# Editing a nanobody against a bacterial toxin-antitoxin repressor

The target is the cytotoxic translational repressor of a bacterial toxin-antitoxin stability system.

Target sequence: MKVQTTGPFDKDYQSLPETVQAQAEKQLTTLLENPHHPSLRIKKIKGHPYVWEGRITKSYRFTFQIVGEVYLLRRIGTHDILKTP

Starting nanobody, numbered sequentially along its chain: QVQLQESGGGLVQPGGSLTLSCAASGYTSSIYIMGWFRQAPGKENEGVAAITILLGYTTYADSVKGRFTISRDNAKDTVYLRMNSLKPEDTAIYYCASIDPDSEDLDEYDYWGQGTQVTVSS

Backbone model:
């Protein structure tokens, strides 16, 4: 599996505090190594059948699609991103 | 533990170029962001550039944009700072540093190298 970013994800990511960026880097590495790791809390998003949610921290989430062997990263931020995943 | 070792500093003329390296050793799987900082005589420490290790996003201080480029070689656990169009104002001790993602302090770098001197003088 590989990761690929999107324009919205790039914008979201660059607005994060650096410590949250480091936490995101850690969780995305975990996603690539073991997508079933319990800290990721992967689940489907209601109303968006091809979009998944994963956990960065208590307060921060990311969203993605699985396209072939790629995790296509869509958004990252607080729970507000779940309104526009 | 993570250990950071800078190299590549030296004396260079104004307008010249220099590339710094920061090699990480020890528990390098815990390194997710690497940054370069500098401290000139009589001045406070300032951030120069940073790179995220997995996704490769970069940031730069306004004073170095267009002149400095940060890059990474993840196979070697090494980050580089390519410095072009050097000015006397760039004279400083340059430090590399890394963030611990498990730290409770936001926006603080937790691991630091010993520093390497860059002197820009005619």
């Amino acid at each position: 599996m590989k990761v690929q970013t999107t324009g919205p994800f790039d914008k979201d990511y660059q607005s994060l505090p650096e410590t949250v960026q480091a936490q995101a880097e850690k969780q995305l590495t975990t996603l690539l190594e073991n997508p079933h790791h319990p800290s990721l809390r992967i689940k489907k998003i209601k109303g968006h059948p091809y979009v998944w949610e994963g956990r960065i921290t208590k307060s921060y989430r990311f969203t993605f699609q699985i396209v072939g062997e790629v995790y296509l990263l869509r958004r990252i931020g607080t729970h507000d991103i779940l309104k526009t995943p | 533990q993570v250990q950071l070792q800078e190299s590549g500093g030296g004396l260079v003329q104004p307008g010249g170029s220099l590339t710094l390296s920061c090699a990480a050793s020890g528990y390098t799987s815990s390194i997710y962001i690497m940054g370069w900082f500098r401290q000139a005589p009589g001045k406070e420490n300032e951030g120069v550039a940073a790179i995220t290790i997995l996704l490769g996003y970069t940031t730069y201080a306004d004073s170095v944009k267009g002149r400095f480029t940060i890059s990474r070689d993840n196979a070697k656990d090494t980050v580089y700072l390519r410095m072009n169009s050097l000015k006397p104002e760039d004279t400083a001790i340059y430090y590399c540093a890394s963030i611990d993602p498990d730290s409770e302090d936001l926006d603080e770098y937790d691991y630091w190298g010993q520093g390497t001197q860059v002197t820009v003088s005619s």

All structures and binding effects described here are computed predictions, and none has been measured.

## I33K/D107G

Consider I33K/D107G, which is predicted to improve binding over the starting design. In CDR1, binder I33 rests against target E18, Q21 and A22, whereas K33 forms a salt bridge with E18. In CDR3, G107 gives up the aspartate's hydrogen bonds to target E18 and T19, but also removes a negative charge close to E18.

Both edits plausibly suit that glutamate, though their effects cannot be separated. Nearby contacts also rearrange, with binder Y32, T52 and D102 gaining hydrogen bonds to target E18, E25 and Q23, respectively. This variant becomes the parent sequence, the best design so far and the basis for further edits.

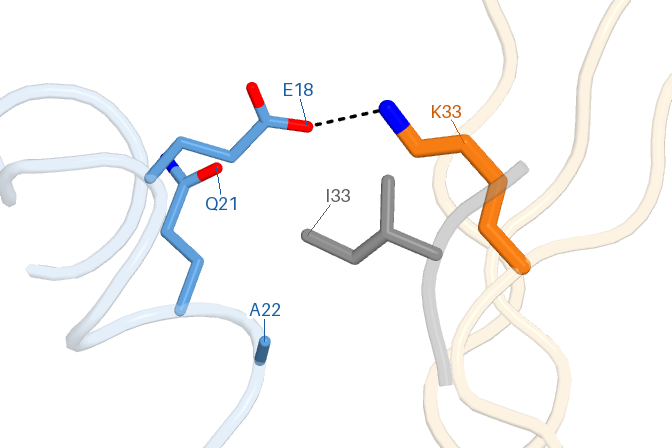
I33K beside target E18, Q21 and A22, with the old side chain gray, the new one orange and target residues blue. Dashes in these pictures mark polar contacts in a single prediction; only those that persist from model to model count as bonds in the text.

## Y32R/L54N

It seems that Y32R/L54N, placed in the parent sequence, is highly unfavorable to predicted binding. Binder Y32 hydrogen-bonds to target E18 and lies along A22 and E25, while binder L54, in CDR2, covers target L28 and T29. The variant has no reliable modelled placement, so its contacts are unknown. Trading a ring and a hydrophobic side chain for strongly polar groups may cost packing along this helix.

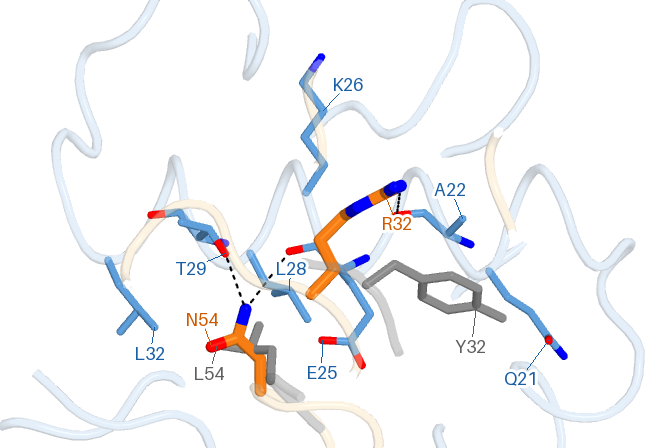
Y32R/L54N with target A22, E25, L28 and T29.

## Y32H/T52R

The computed binding outlook for Y32H/T52R is strongly negative. In the parent sequence, binder T52 hydrogen-bonds to target E25. Arginine could complement that charge but needs much more room, and histidine may not reach target E18 as tyrosine does. Both explanations are tentative, since no convincing complex emerges.

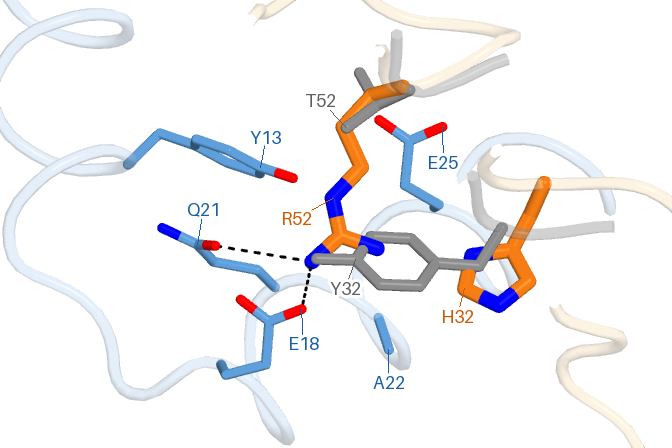
Y32H/T52R near target Y13, E18 and E25.

## Y32D/D102Y

Following Y32D/D102Y, the nanobody is expected to bind far more weakly. D32 puts an acid where the binder's ring meets target E18 and E25. In CDR3, Y102 removes the carboxylate that forms a salt bridge with target K26. Charge matching probably suffers at both sites, although the variant's bound geometry is uncertain.

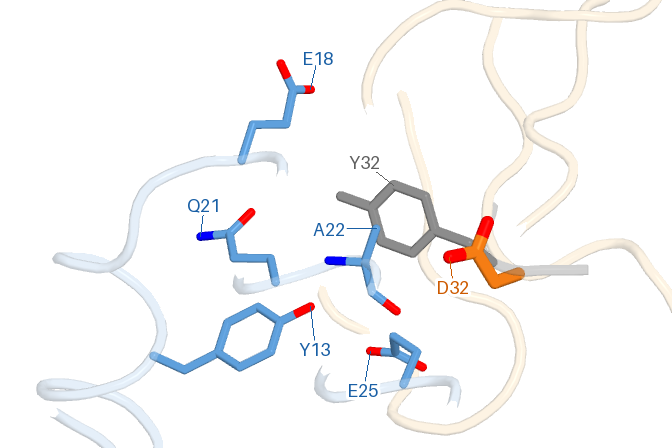
Y32D with target E18, Q21, A22 and E25.

## I53R/D102R

I53R/D102R appears to impair modelled binding. Binder I53 only grazes target E25, and R53 likewise just brushes E25 and T29. Binder R102 keeps none of the aspartate's contacts with target Q23 and K26, and neighboring binder P101 loses its backbone hydrogen bond to Q23. Reversing the charge opposite K26 is the likelier cause, though it is not isolated. The parent sequence stays as it is.

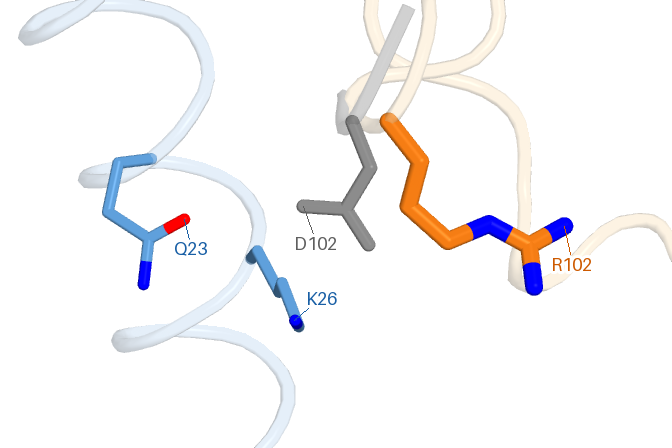
D102R beside target Q23 and K26.

## I53T/Y57G

Consider I53T/Y57G, which is predicted to worsen binding sharply. Binder I53 has little contact to lose, but Y57, also in CDR2, hydrogen-bonds to target D10 and lies against D10 and Y13. Glycine has no side chain to do either job and may loosen the loop, which could explain why the variant cannot be placed reliably.

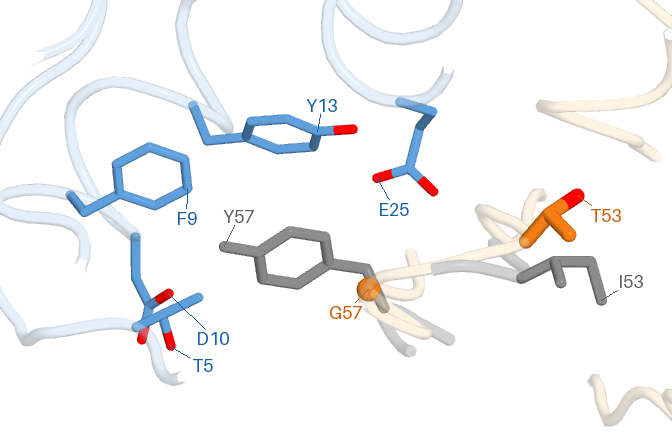
I53T/Y57G with target D10, Y13 and E25.

## I53E/Y57L

In the parent sequence, I53E/Y57L seems very unfavorable to computed binding, and no dependable complex results. Leucine keeps hydrophobic bulk at binder position 57 but lacks the flat ring and the hydroxyl that can bond to target D10. Binder E53 may also be repelled by target E25.

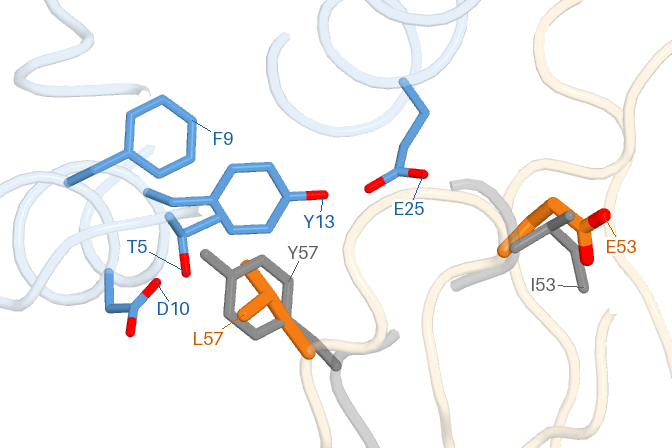
I53E/Y57L near target D10, Y13 and E25.

## Y57H/D102F

For Y57H/D102F, the predicted binding outlook is decidedly negative. Binder H57 is aromatic and polar but may be too short to reach target D10, while binder F102 cannot pair with the charge of target K26. This reasoning rests on the parent sequence's contacts, because the variant's position on the target is unresolved.

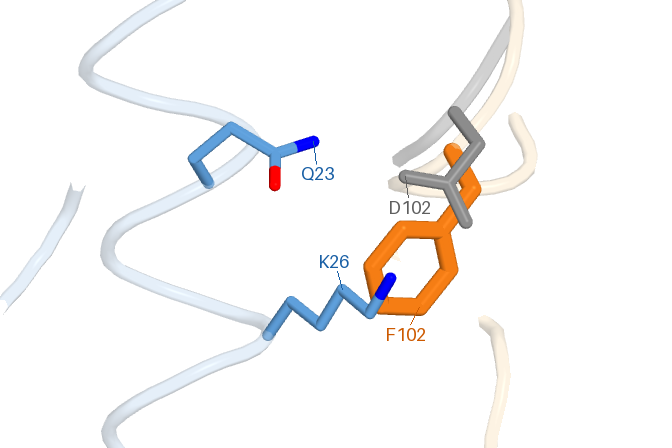
D102F, overlaid on the parent sequence's pose, with target Q23 and K26.

## Y32Q/T52F

Following Y32Q/T52F, modelled binding is much weaker. Glutamine can form hydrogen bonds but offers no ring to lay against target A22 and E25. Phenylalanine cannot reproduce the threonine's hydrogen bond to E25 and may crowd it. Without a trustworthy structure, either edit could be responsible.

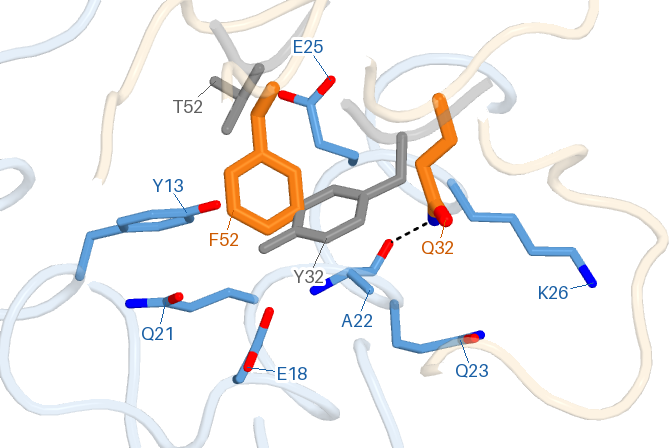
Y32Q/T52F among target Y13, E18, A22 and E25.

## T52K/I53R

T52K/I53R appears to improve predicted binding. Binder K52 trades the threonine's contact with target E25 for hydrogen bonds to target Y13 and Q21, and binder R53 hydrogen-bonds to target T29. Packing also extends, with binder Y32 meeting target Q21 and binder L54 meeting target L32.

Long, flexible donors seem able to reach polar groups that the shorter residues miss, and positive charge may suit the surroundings of E25. R53 also occurs in the poorer I53R/D102R variant, so it does not ensure a gain, and neither edit earns sole credit. Both enter the parent sequence.

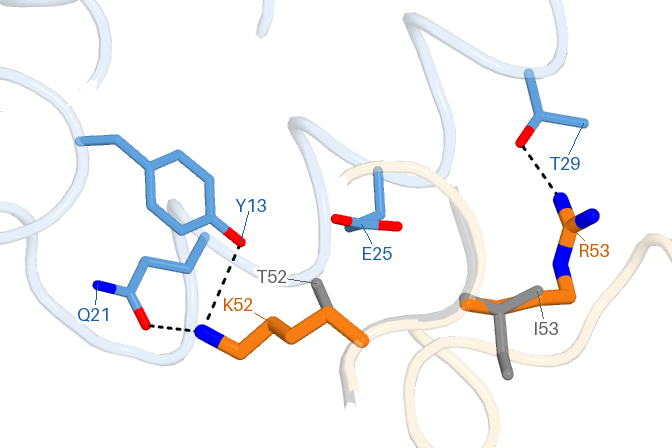
T52K/I53R with target Y13, Q21, E25 and T29.

## K52L/D102Q

Consider K52L/D102Q, which is expected to weaken binding greatly. Binder L52 sits against target Y13 and E25 but cannot make the lysine's hydrogen bonds. Binder Q102 only skims target K26, losing the salt bridge and the hydrogen bond to Q23. The hydrogen bonds from binder Y32 to target E18 and from binder P101 to target Q23 also disappear. Hydrophobic contact apparently does not compensate for this polar network.

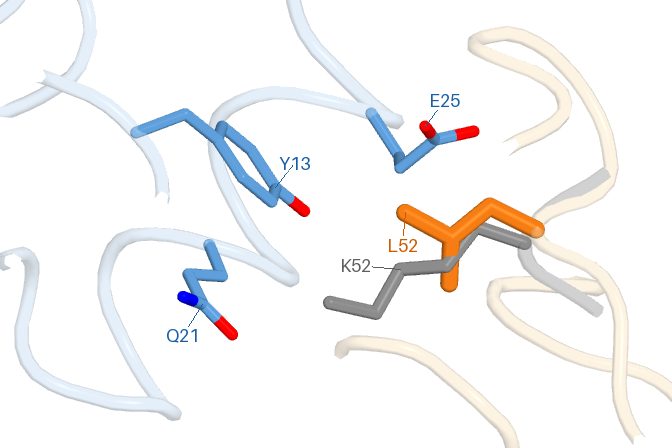
K52L beside target Y13, Q21 and E25.

## L54H/D105R

It seems that L54H/D105R, added to the parent sequence, favors modelled binding. Binder H54 preserves the leucine's backbone hydrogen bond to target E25 and its packing against L28 and L32. It gives up target V3 but both touches and hydrogen-bonds to T29, while binder R53 loses its own bond to T29. A polar ring plausibly fits this boundary between leucines and a threonine.

Binder position 105, in CDR3, has no persistent target contact before or after. R105 might act through overall charge or loop shape, but the contacts do not reveal its role. Both edits are carried forward.

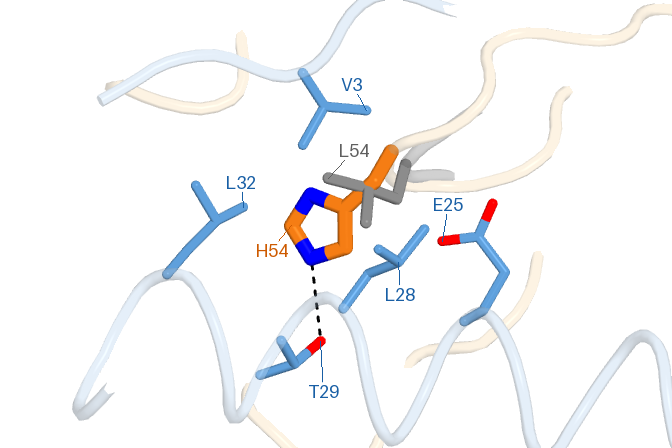
L54H with target V3, E25, L28, T29 and L32.

## Y57W/D102Q

The computed outlook for Y57W/D102Q is a large loss of binding. Binder W57 leans on target Y13 and Q14 but no longer engages D10. Binder Q102 still touches target K26, without the salt bridge, and neither it nor binder P101 hydrogen-bonds to target Q23. Both variants containing Q102 fare badly, which suggests that the charge matters, although each carries another edit.

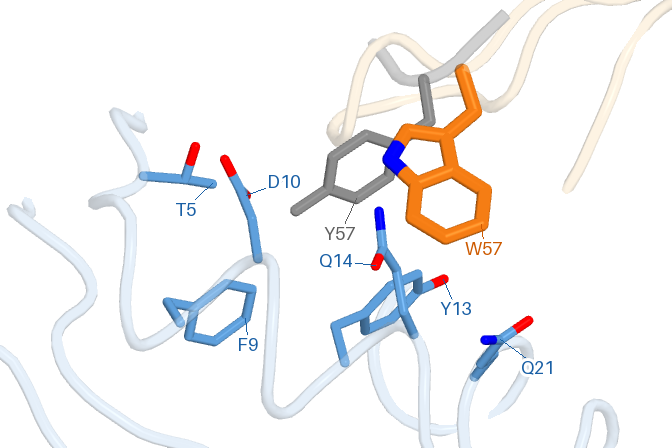
Y57W near target D10, Y13 and Q14.

## Y32F/P101A

Following Y32F/P101A, the nanobody is predicted to bind much more weakly. Binder F32 still lies along target Q21, A22 and E25, and touches E18 without hydrogen-bonding to it. Binder A101 retains the proline's contacts with target A22, Q23 and K26. So small a change in contacts does not readily explain so large a drop. The missing hydroxyl, a more flexible CDR3, or both may contribute.

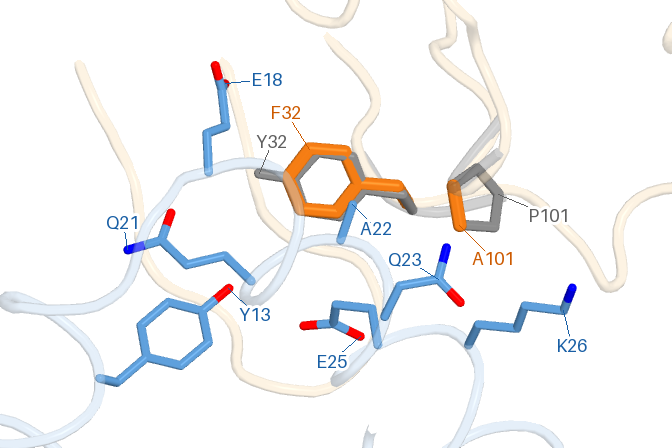
Y32F/P101A with target E18, A22, Q23 and K26.

## K52H/H54Y

K52H/H54Y appears to impair computed binding severely, leaving no well-defined bound arrangement. Binder H52 may lack the reach that lets lysine bond to target Y13 and Q21, and it is usually uncharged. Binder Y54 may be too long to sit on target L28 and L32 while bonding to T29.

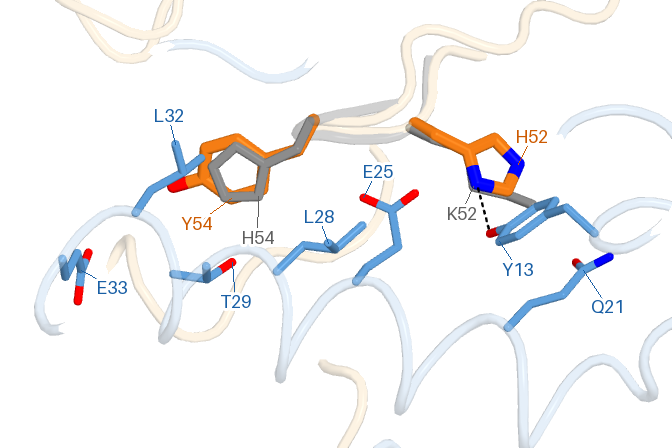
K52H/H54Y with target Y13, Q21, L28, T29 and L32.

## L55N/D102W

Consider L55N/D102W, which is predicted to make binding far worse. In CDR2, binder L55 nestles among target F9, Y13, E25 and L28, a largely hydrophobic patch where asparagine is probably a poor fit. Binder W102 removes the acidic partner of target K26. The modelled complex is too uncertain to show what either new residue does.

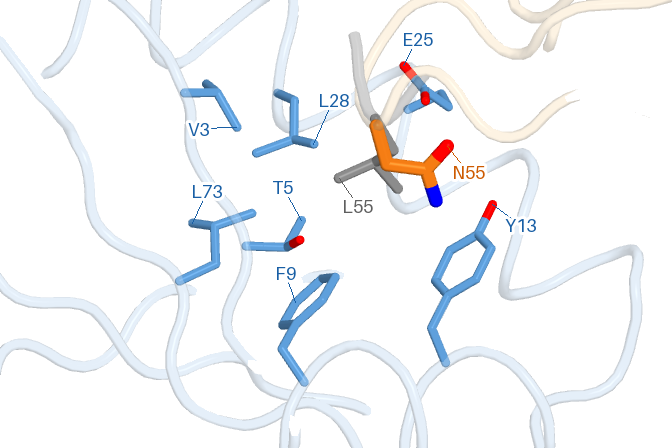
L55N, overlaid on the parent sequence's pose, with target F9, Y13, E25 and L28.

## L55F/L106T

Placed in the parent sequence, L55F/L106T seems strongly unfavorable to predicted binding. Binder F55 keeps the leucine's contacts and adds target A24 and L73. In CDR3, T106 loses the packing of L106 against target E18, T19 and A22, and binder D102 no longer presses against target K26, though their salt bridge remains. The cost may come from a looser CDR3, crowding by the larger ring, or both. Neither edit is kept.

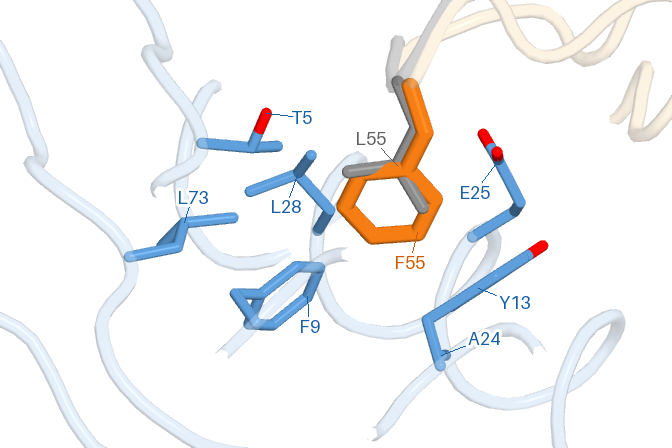
L55F among target F9, Y13, A24, L28 and L73.

## I33K/T52K/I53R/L54H/D105R/D107G

The best design overall combines these edits. It is predicted to bind far better than the starting nanobody, with a confidently modelled interface.

Final sequence: QVQLQESGGGLVQPGGSLTLSCAASGYTSSIYKMGWFRQAPGKENEGVAAIKRHLGYTTYADSVKGRFTISRDNAKDTVYLRMNSLKPEDTAIYYCASIDPDSERLGEYDYWGQGTQVTVSS

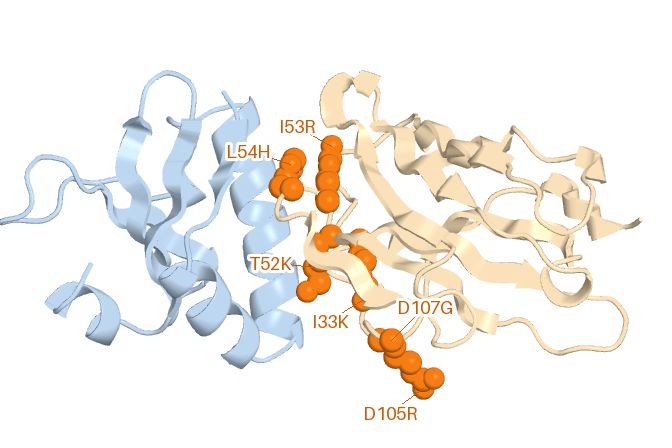
The whole final complex, with the target pale blue, the binder pale orange and side chains that differ from the start as orange spheres.

The predictions favor a binder that matches the local charges along the target's helical stretch from E18 to L32. Around target E18, they favor lysine at binder position 33, tyrosine at 32 and no acid at 107. Opposite target Q23 and K26, they favor aspartate at 102, supported by P101, with binder L106 covering target T19 and A22.

In CDR2, the preferred combination is a long, slender donor at 52 for target Y13 and Q21, a compact polar ring at 54 for target L28, T29 and L32, leucine at 55 for the hydrophobic patch, and tyrosine at 57 for target D10 and Y13. Binder R53 and R105 accompany predicted gains but have no lasting contact in the final interface.

Because the edits come in pairs, these preferences for individual positions remain inferences. The predictions argue against replacing binder Y32, L55, Y57 or D102, since every variant that does so fares worse, even with a similar side chain. They also discourage placing acids near target E18 or E25 and trading hydrogen bonds or salt bridges for bulk.